Interviewer: An aspartate sits just after a phenylalanine and a proline, in a loop of the site we're discussing. It belongs to a DUF2141 domain-containing protein from Hyphomicrobiales, and the binder is a nanobody, numbered sequentially rather than by an antibody scheme.

The target is: MLRTSIALAALLASVVPSAAADLSITVEGLRNRTGSLSVCLFRDSAEFPDCGASKSAIRRTVPASAAGQPIRFRDLAPGAYAVTVLHDENSDGKLDTNLLGIPKEGVGITNNRLPRFSAPTFGDARIEMPAGRRQTVTLVYW

The starting binder is: QVQLVESGGGLVQVGGSLRLSCVVSGSDFSRFTVGWYRQAPGKRREMVADIKSDGNINYAGSVKGRFTISRDNAKKTSYLQMNNVKPEDTGVYYCRLGYIIDYWGQGTQVTVSS

Modelled complex:
């Protein structure tokens, strides 16, 4: 008789309401405070890390002079996300036809696991919301 | 260093065909989105086509059915096959690699003449 009540309670415990939460990104390791920080939030692993061509990524751009304040993405559904950060020191926004080889700009991803010789995968940067709602991204310059 | 070099541009008659190539050096090409963009005089640079690392392809509506993007990861090369070209296809064609920061080539001129 008591065993049937436990099974019913277990089913109810497995139905957890989805709770949207804010993601807070703190960017560290800036070489200087000139230009801007561009932060891209990905949910689609096939688009990561290409912010410029992504149709679904959510972008935030703030002045680098405001570094130290968290960059927020509000009201995110639970699940997997990945974040890229770019420090664009000149902030001219130009699409140059002939970029130099090794990037001089600061870049980072969530989990701080940038591969040295390849593009990062979504898995390298994967965080789970809402548990991962507070992230620190440390920039790398080359 | 990452470098992108476009080639294959030139004069082409309306309704004709042209094949553009983009050779990439200094990167792990296979993990990047590669794309083709174009810019006509007095207009903004616009996306023409891209192909993601998983092989997913997108085309601008104005070129769908006429242009084909492909990639050869062993040669670190992307191709844009342009068929049934129109005067509106005239412009400078740029190769792009999508990373956290974008890499661009120098561009190759395509001119469609009647």
């Amino acid at each position: 008789m008591l065993r049937t009540s436990i099974a019913l309670a277990a089913l109810l415990a497995s139905v957890v309401p989805s709770a949207a939460a804010d993601l807070s990104i703190t960017v560290e390791g800036l070489r200087n405070r000139t230009g801007s920080l561009s932060v891209c939030l990905f949910r689609d692993s096939a688009e990561f890390p290409d912010c410029g061509a992504s149709k679904s990524a959510i972008r935030r751009t703030v002045p680098a002079s405001a570094a130290g304040q968290p960059i927020r993405f509000r009201d995110l559904a639970p699940g997997a996300y990945a974040v890229t950060v770019l420090h664009d020191e000149n902030s001219d926004g130009k699409l140059d036809t002939n970029l130099l080889g090794i990037p001089k700009e600061g870049v980072g991803i969530t989990n701080n696991r940038l591969p040295r010789f390849s593009a990062p995968t979504f898995g390298d940067a994967r965080i789970e919301m809402p548990a991962g709602r507070r992230q620190t991204v440390t920039l790398v310059y080359w | 260093q990452v470098q992108l070099v476009e080639s294959g541009g030139g004069l082409v008659q309306v309704g004709g065909s042209l094949r553009l190539s983009c050779v990439v050096s200094g990167s792990d090409f296979s993990r990047f989105t590669v794309g083709w963009y174009r810019q006509a005089p007095g207009k903004r640079r616009e996306m023409v086509a891209d192909i993601k690392s998983d092989g997913n392809i997108n085309y601008a509506g104005s070129v769908k059915g006429r242009f084909t993007i492909s990639r050869d990861n062993a040669k670190k090369t992307s191709y844009l096959q342009m068929n049934n070209v129109k005067p509106e296809d005239t412009g400078v064609y740029y190769c792009r690699l999508g990373y956290i920061i974008d890499y661009w080539g120098q561009g190759t001129q395509v001119t469609v003449s009647s």

Designer: That aspartate is the target's D50, which forms a salt bridge with binder R96. The binder's CDR1 loop lies along target S118 and A119, while I100 and I101 in CDR3 rest on the target's strands. Every structure and outcome here is computed, not measured. Each mutant is compared with the incumbent, the best design so far.

Interviewer: Binder S53, in CDR2, has no stable contact, while Y99, in CDR3, lies against target P49, A119 and P120. How would S53N with Y99S change the interaction?

Designer: The prediction is that they strengthen it, so this mutant becomes the incumbent. N53 brushes target A46 and F48, and S99 keeps light contact around P49 and P120. Serine may relieve crowding, but neither replacement can be credited alone.

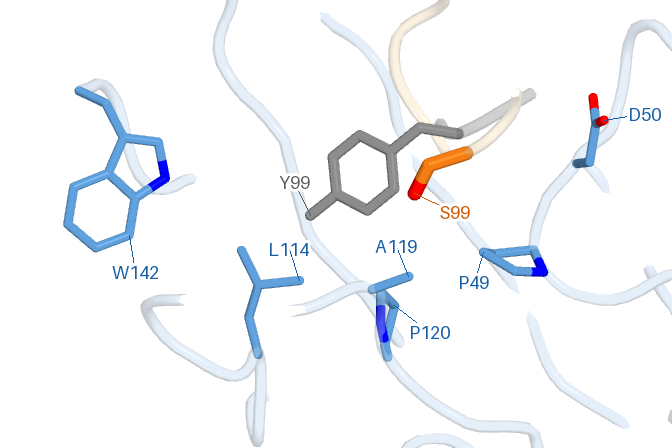
Y99S near target P49, D50, A119 and P120, with the old side chain gray, the new one orange and target residues blue. The close-ups each come from a single predicted structure, whose polar contacts are dashed; the text counts only contacts that most of the models share.

Interviewer: K52, in CDR2, grazes target A46 and A53. Does the binder bind better with K52V?

Designer: No, worse in the model. Valine reaches only A46. Lysine's length or charge may suit this spot, which is near the target's acidic E47.

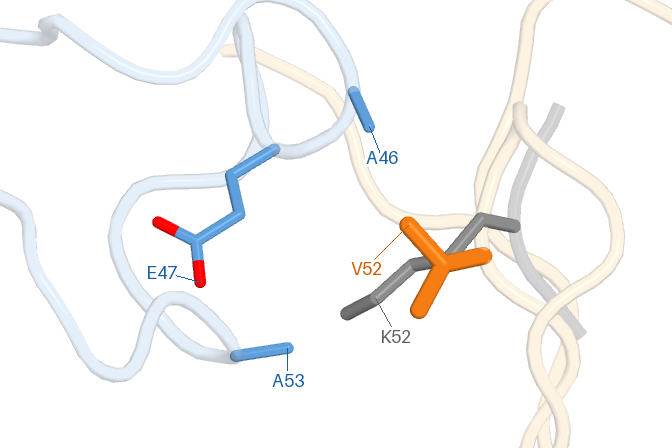
K52V with target A46, E47 and A53.

Interviewer: D28, in CDR1, rests on target S118 and shares a backbone hydrogen bond with F117. Tell me whether D28P improves affinity.

Designer: No, predicted affinity drops. Proline meets both residues only lightly and the hydrogen bond goes. In this setting, the ring apparently offers too little in return.

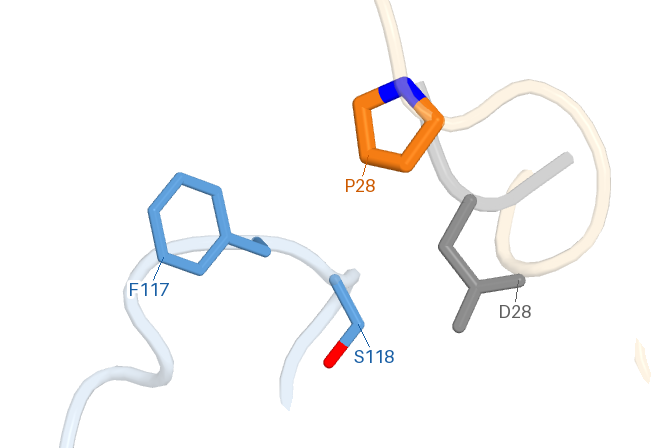
D28P with target F117 and S118.

Interviewer: D102, in CDR3, sits close to the like charge of target D50. What would D102Q do?

Designer: It is predicted to weaken binding greatly, and no reliable bound arrangement emerges. Removing a repulsion sounds helpful, but perhaps the longer side chain fits poorly here.

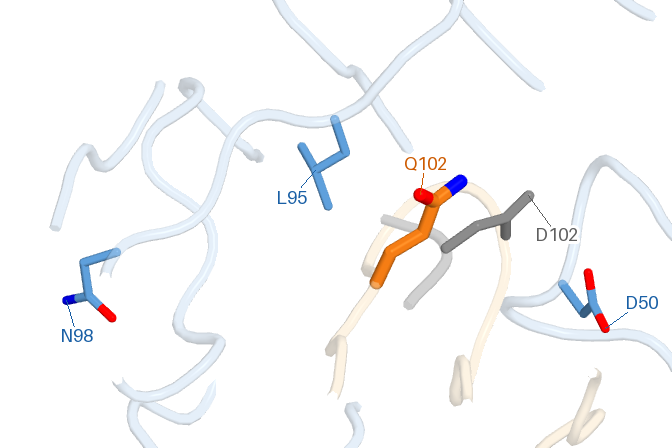
D102Q with target D50, L95 and N98.

Interviewer: In CDR1, R31 lies against target S118 and A119, hydrogen bonding to both, and F32 leans on A119. Is binding better with R31P and F32R?

Designer: No, it is predicted to be worse. P31 holds no lasting contact, while R32 still meets A119. Proline may constrain the loop, or arginine may be a poor substitute for the aromatic ring.

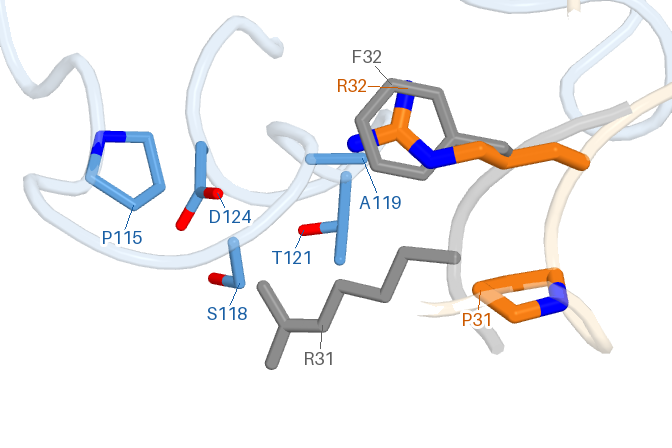
R31P and F32R near target S118, A119 and T121.

Interviewer: D54, in CDR2, just reaches target A46. Does D54W raise affinity?

Designer: No, computed affinity falls. Tryptophan makes fuller contact with A46, so the contacts don't explain the loss.

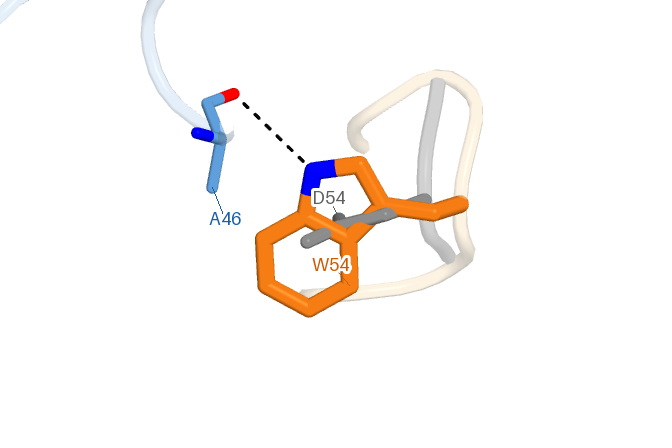
D54W with target A46.

Interviewer: S27, in CDR1, skims target F117. How would S27P affect the interaction?

Designer: It likely wouldn't change it, by the prediction. Proline brushes F117 and S118. Elsewhere, binder T33 meets target D50, D54 meets A46, and N53 hydrogen bonds to the F48 backbone, all without net benefit. The incumbent keeps serine.

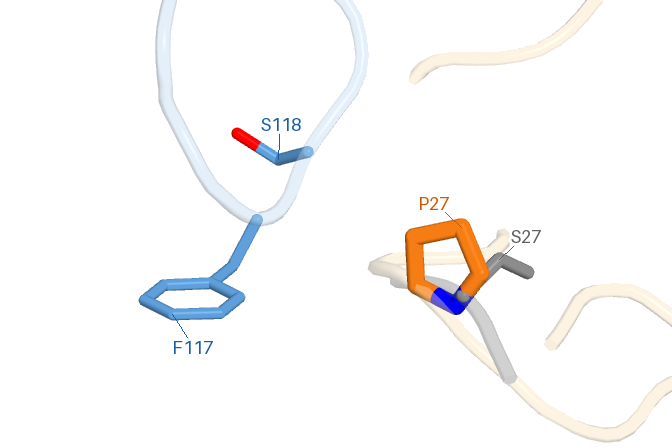
S27P with target F117 and S118.

Interviewer: Back to binder K52 and its light touch on target A46 and A53. Does K52S bind better?

Designer: No, far worse in the model, which cannot place the binder with confidence. A short polar group apparently can't stand in for lysine.

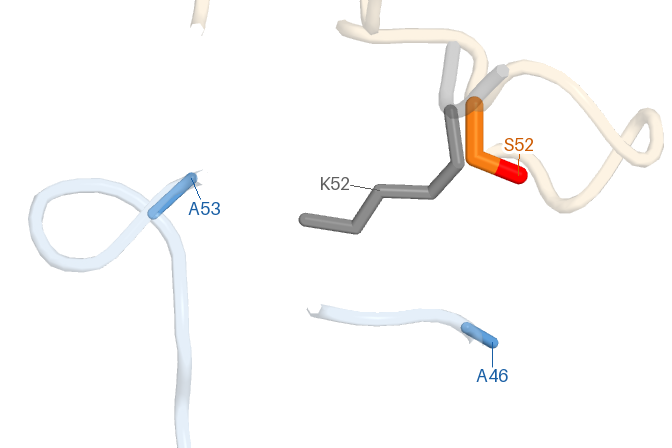
K52S with target A46 and A53.

Interviewer: Binder S27 grazes target F117, and D28 has its backbone bond there and its contact with S118. Do S27D and D28N together improve affinity?

Designer: No, predicted affinity drops. D27 loses touch with the target, and N28 keeps S118 but not the hydrogen bond. Shifting the negative charge may unsettle this loop, despite added contacts from binder T33 and D54.

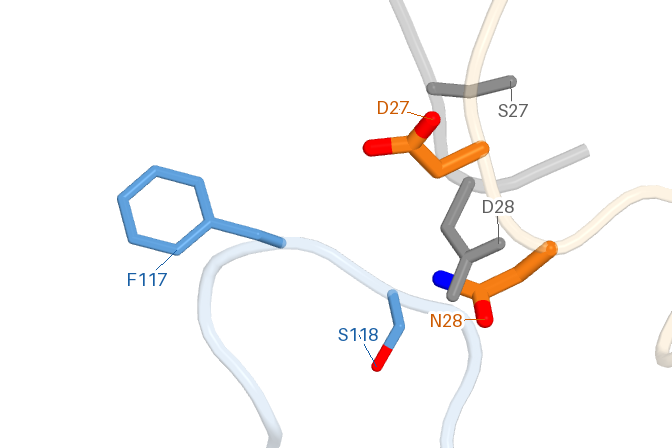
S27D and D28N with target F117 and S118.

Interviewer: What would R31G do, given that binder arginine's hydrogen bonds to target S118 and A119?

Designer: It would strengthen the modelled interaction, and this mutant becomes the incumbent. Glycine only grazes A119, but binder S27 now hydrogen bonds to the target's F117 backbone, and N53 settles against A46, bonding to its backbone. Less bulk and more flexibility may let the loops seat better.

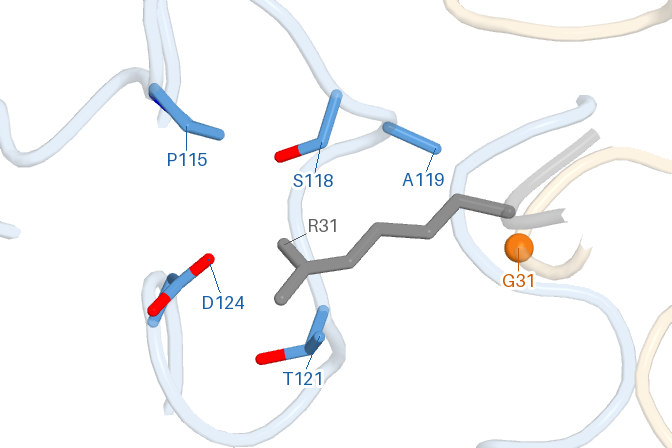
R31G near target S118, A119 and T121.

Interviewer: In CDR3, G98 brushes target D50, and S99 lightly meets P49, D50, C51 and P120. Is binding better with G98K and S99I?

Designer: No, it is predicted to be much worse, with no dependable binding geometry. Lysine could in principle pair with D50, but there may be no room for one or both larger side chains.

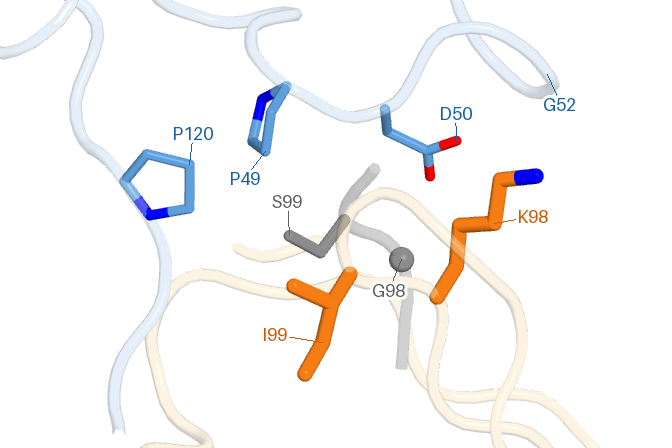
G98K and S99I with target P49, D50, G52 and P120.

Interviewer: Take binder S99 alone, with those same light contacts. Does S99F improve affinity?

Designer: No, computed affinity drops sharply. The ring lies against target P120 and W142, but binder S27 and D28 lose their hydrogen bonds to F117, and F32 leaves S118. Bulk here probably pushes CDR1 out of place, which fits the earlier gain when tyrosine went.

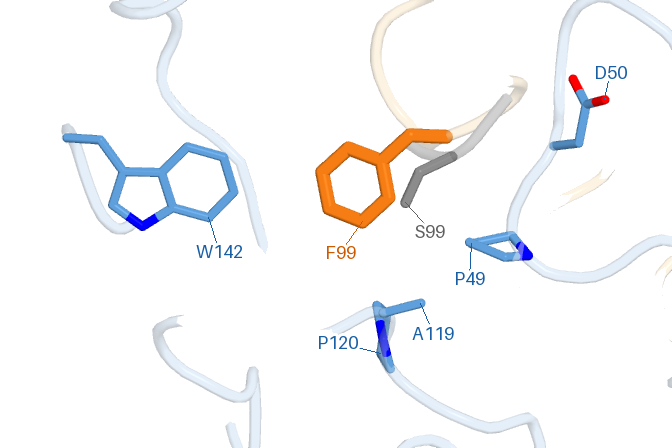
S99F near target P49, P120 and W142.

Interviewer: Binder D102 still sits near target D50. How would D102N change things?

Designer: The predicted strength hardly moves, so aspartate stays. Asparagine brushes target D50 and D96. Binder I100 gains contact with P120, while F32 loses S118 and N53 loses its bond to A46. Set beside glutamine, this suggests size matters more than charge here.

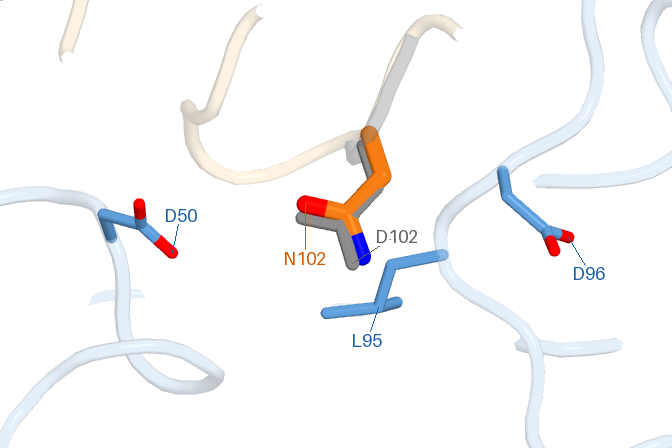
D102N with target D50, L95 and D96.

Interviewer: In CDR1, G31 grazes target A119, and T33 hydrogen bonds to D50. Does the binder do better with G31Y and T33P?

Designer: No, predicted binding is far worse. Tyrosine reaches target T121, while proline, lacking a hydroxyl, only skims D50. Binder S27, D28 and N53 lose hydrogen bonds to the target's backbone. Either added bulk or added rigidity could be disturbing the fit.

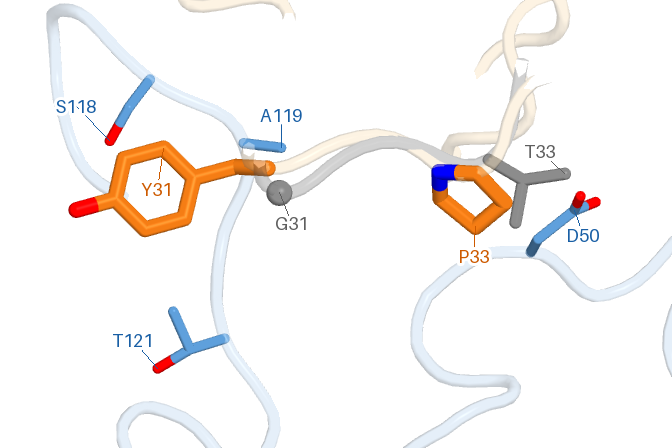
G31Y and T33P with target D50, S118, A119 and T121.

Interviewer: Binder D28 still contacts target S118 and bonds to the F117 backbone. Does D28P improve affinity in the present incumbent?

Designer: Yes, predicted affinity improves, and this mutant takes over. Proline now nestles against F117 and S118, and binder F32 trades S118 for P49 and P120, though the hydrogen bonds from positions 27 and 28 to F117 go. Only R31G separates this from the earlier D28P mutant, so glycine may give the loop freedom to seat the ring.

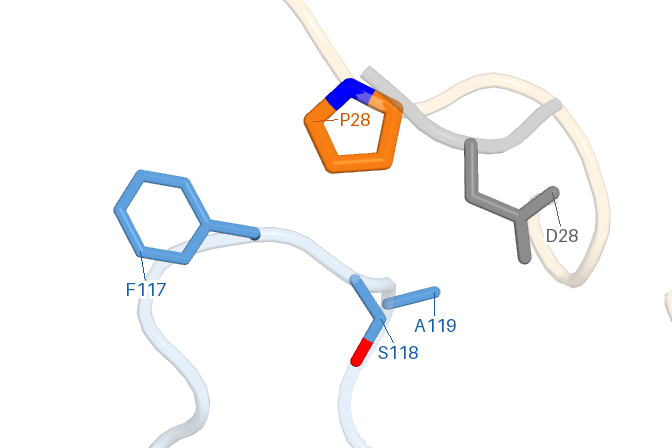
D28P with target F117, S118 and A119.

Interviewer: S30, in CDR1, brushes target A119, and K52 still grazes A46 and A53. What would S30Q with K52A do?

Designer: They would greatly weaken the modelled interaction. The binder shifts, Q30 skims S118 and A119, and A52 has no lasting contact. Binder T33 gains a hydrogen bond to D50, but F32 leaves P49, and N53 loses its bond to S45 and its snug fit on A46. Earlier mutants make the lost lysine a suspect, though S30Q may contribute.

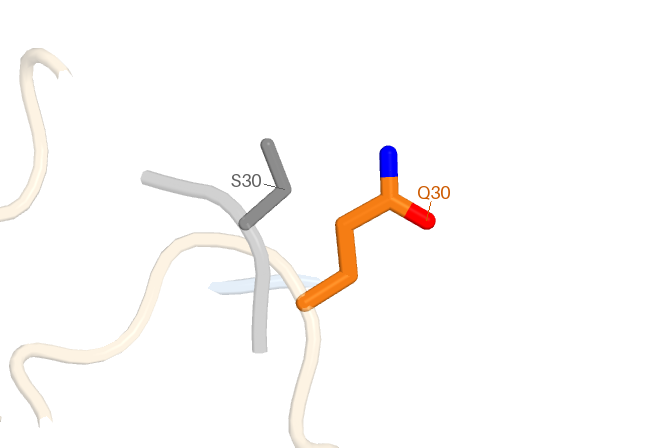
S30Q, with no target residue close enough to be drawn.

Interviewer: And does K52L bind better than that lysine, with its slight reach to target A46 and A53?

Designer: No, far worse by prediction. Leucine only grazes A46. A sizeable hydrocarbon is apparently not enough, which points to lysine's charge or reach, though the contacts don't settle it.

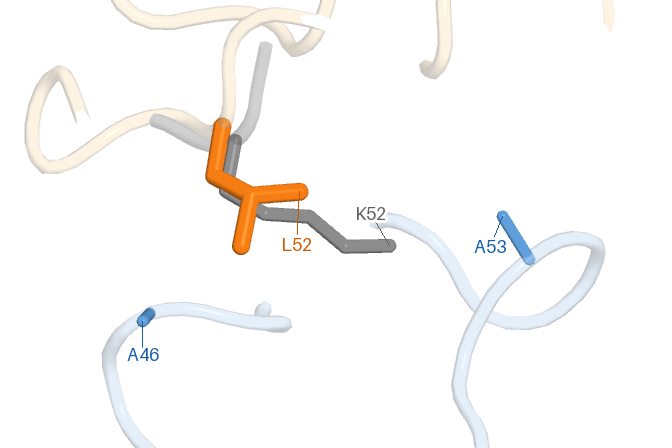
K52L with target A46 and A53.

Interviewer: Which design is best overall?

Designer: The incumbent carrying D28P, R31G, S53N and Y99S. Its predicted binding is far better than the start's, with moderate confidence in the interface.

Its sequence is: QVQLVESGGGLVQVGGSLRLSCVVSGSPFSGFTVGWYRQAPGKRREMVADIKNDGNINYAGSVKGRFTISRDNAKKTSYLQMNNVKPEDTGVYYCRLGSIIDYWGQGTQVTVSS

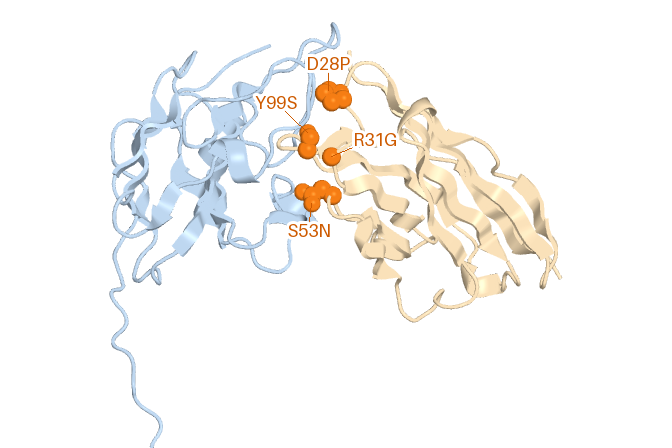
The whole final complex, with the target pale blue, the binder pale orange and the side chains that differ from the start as orange spheres.

Interviewer: What does this target want from a binder?

Designer: The predictions favor rings against its loops: binder P28 on target F117 and S118, provided position 31 is glycine, and F32 against P49, A119 and P120. Target D50 is met by binder R96's positive charge and by T33. A small polar group, binder N53, hydrogen bonds to the target backbone at S45, A46 and F48, with D54 alongside on A46. Hydrophobic I100 covers target P49, T84 and V107, and I101 covers E105 and V107, although those isoleucines and R96 are never varied.

The predictions also favor keeping lysine at binder 52, despite its slight contacts, small residues at 31, 98 and 99, and aspartate or asparagine at 102. They argue against glutamine at 102, tryptophan at 54 and an aromatic ring at 99, where extra local contact comes at the expense of the fit elsewhere.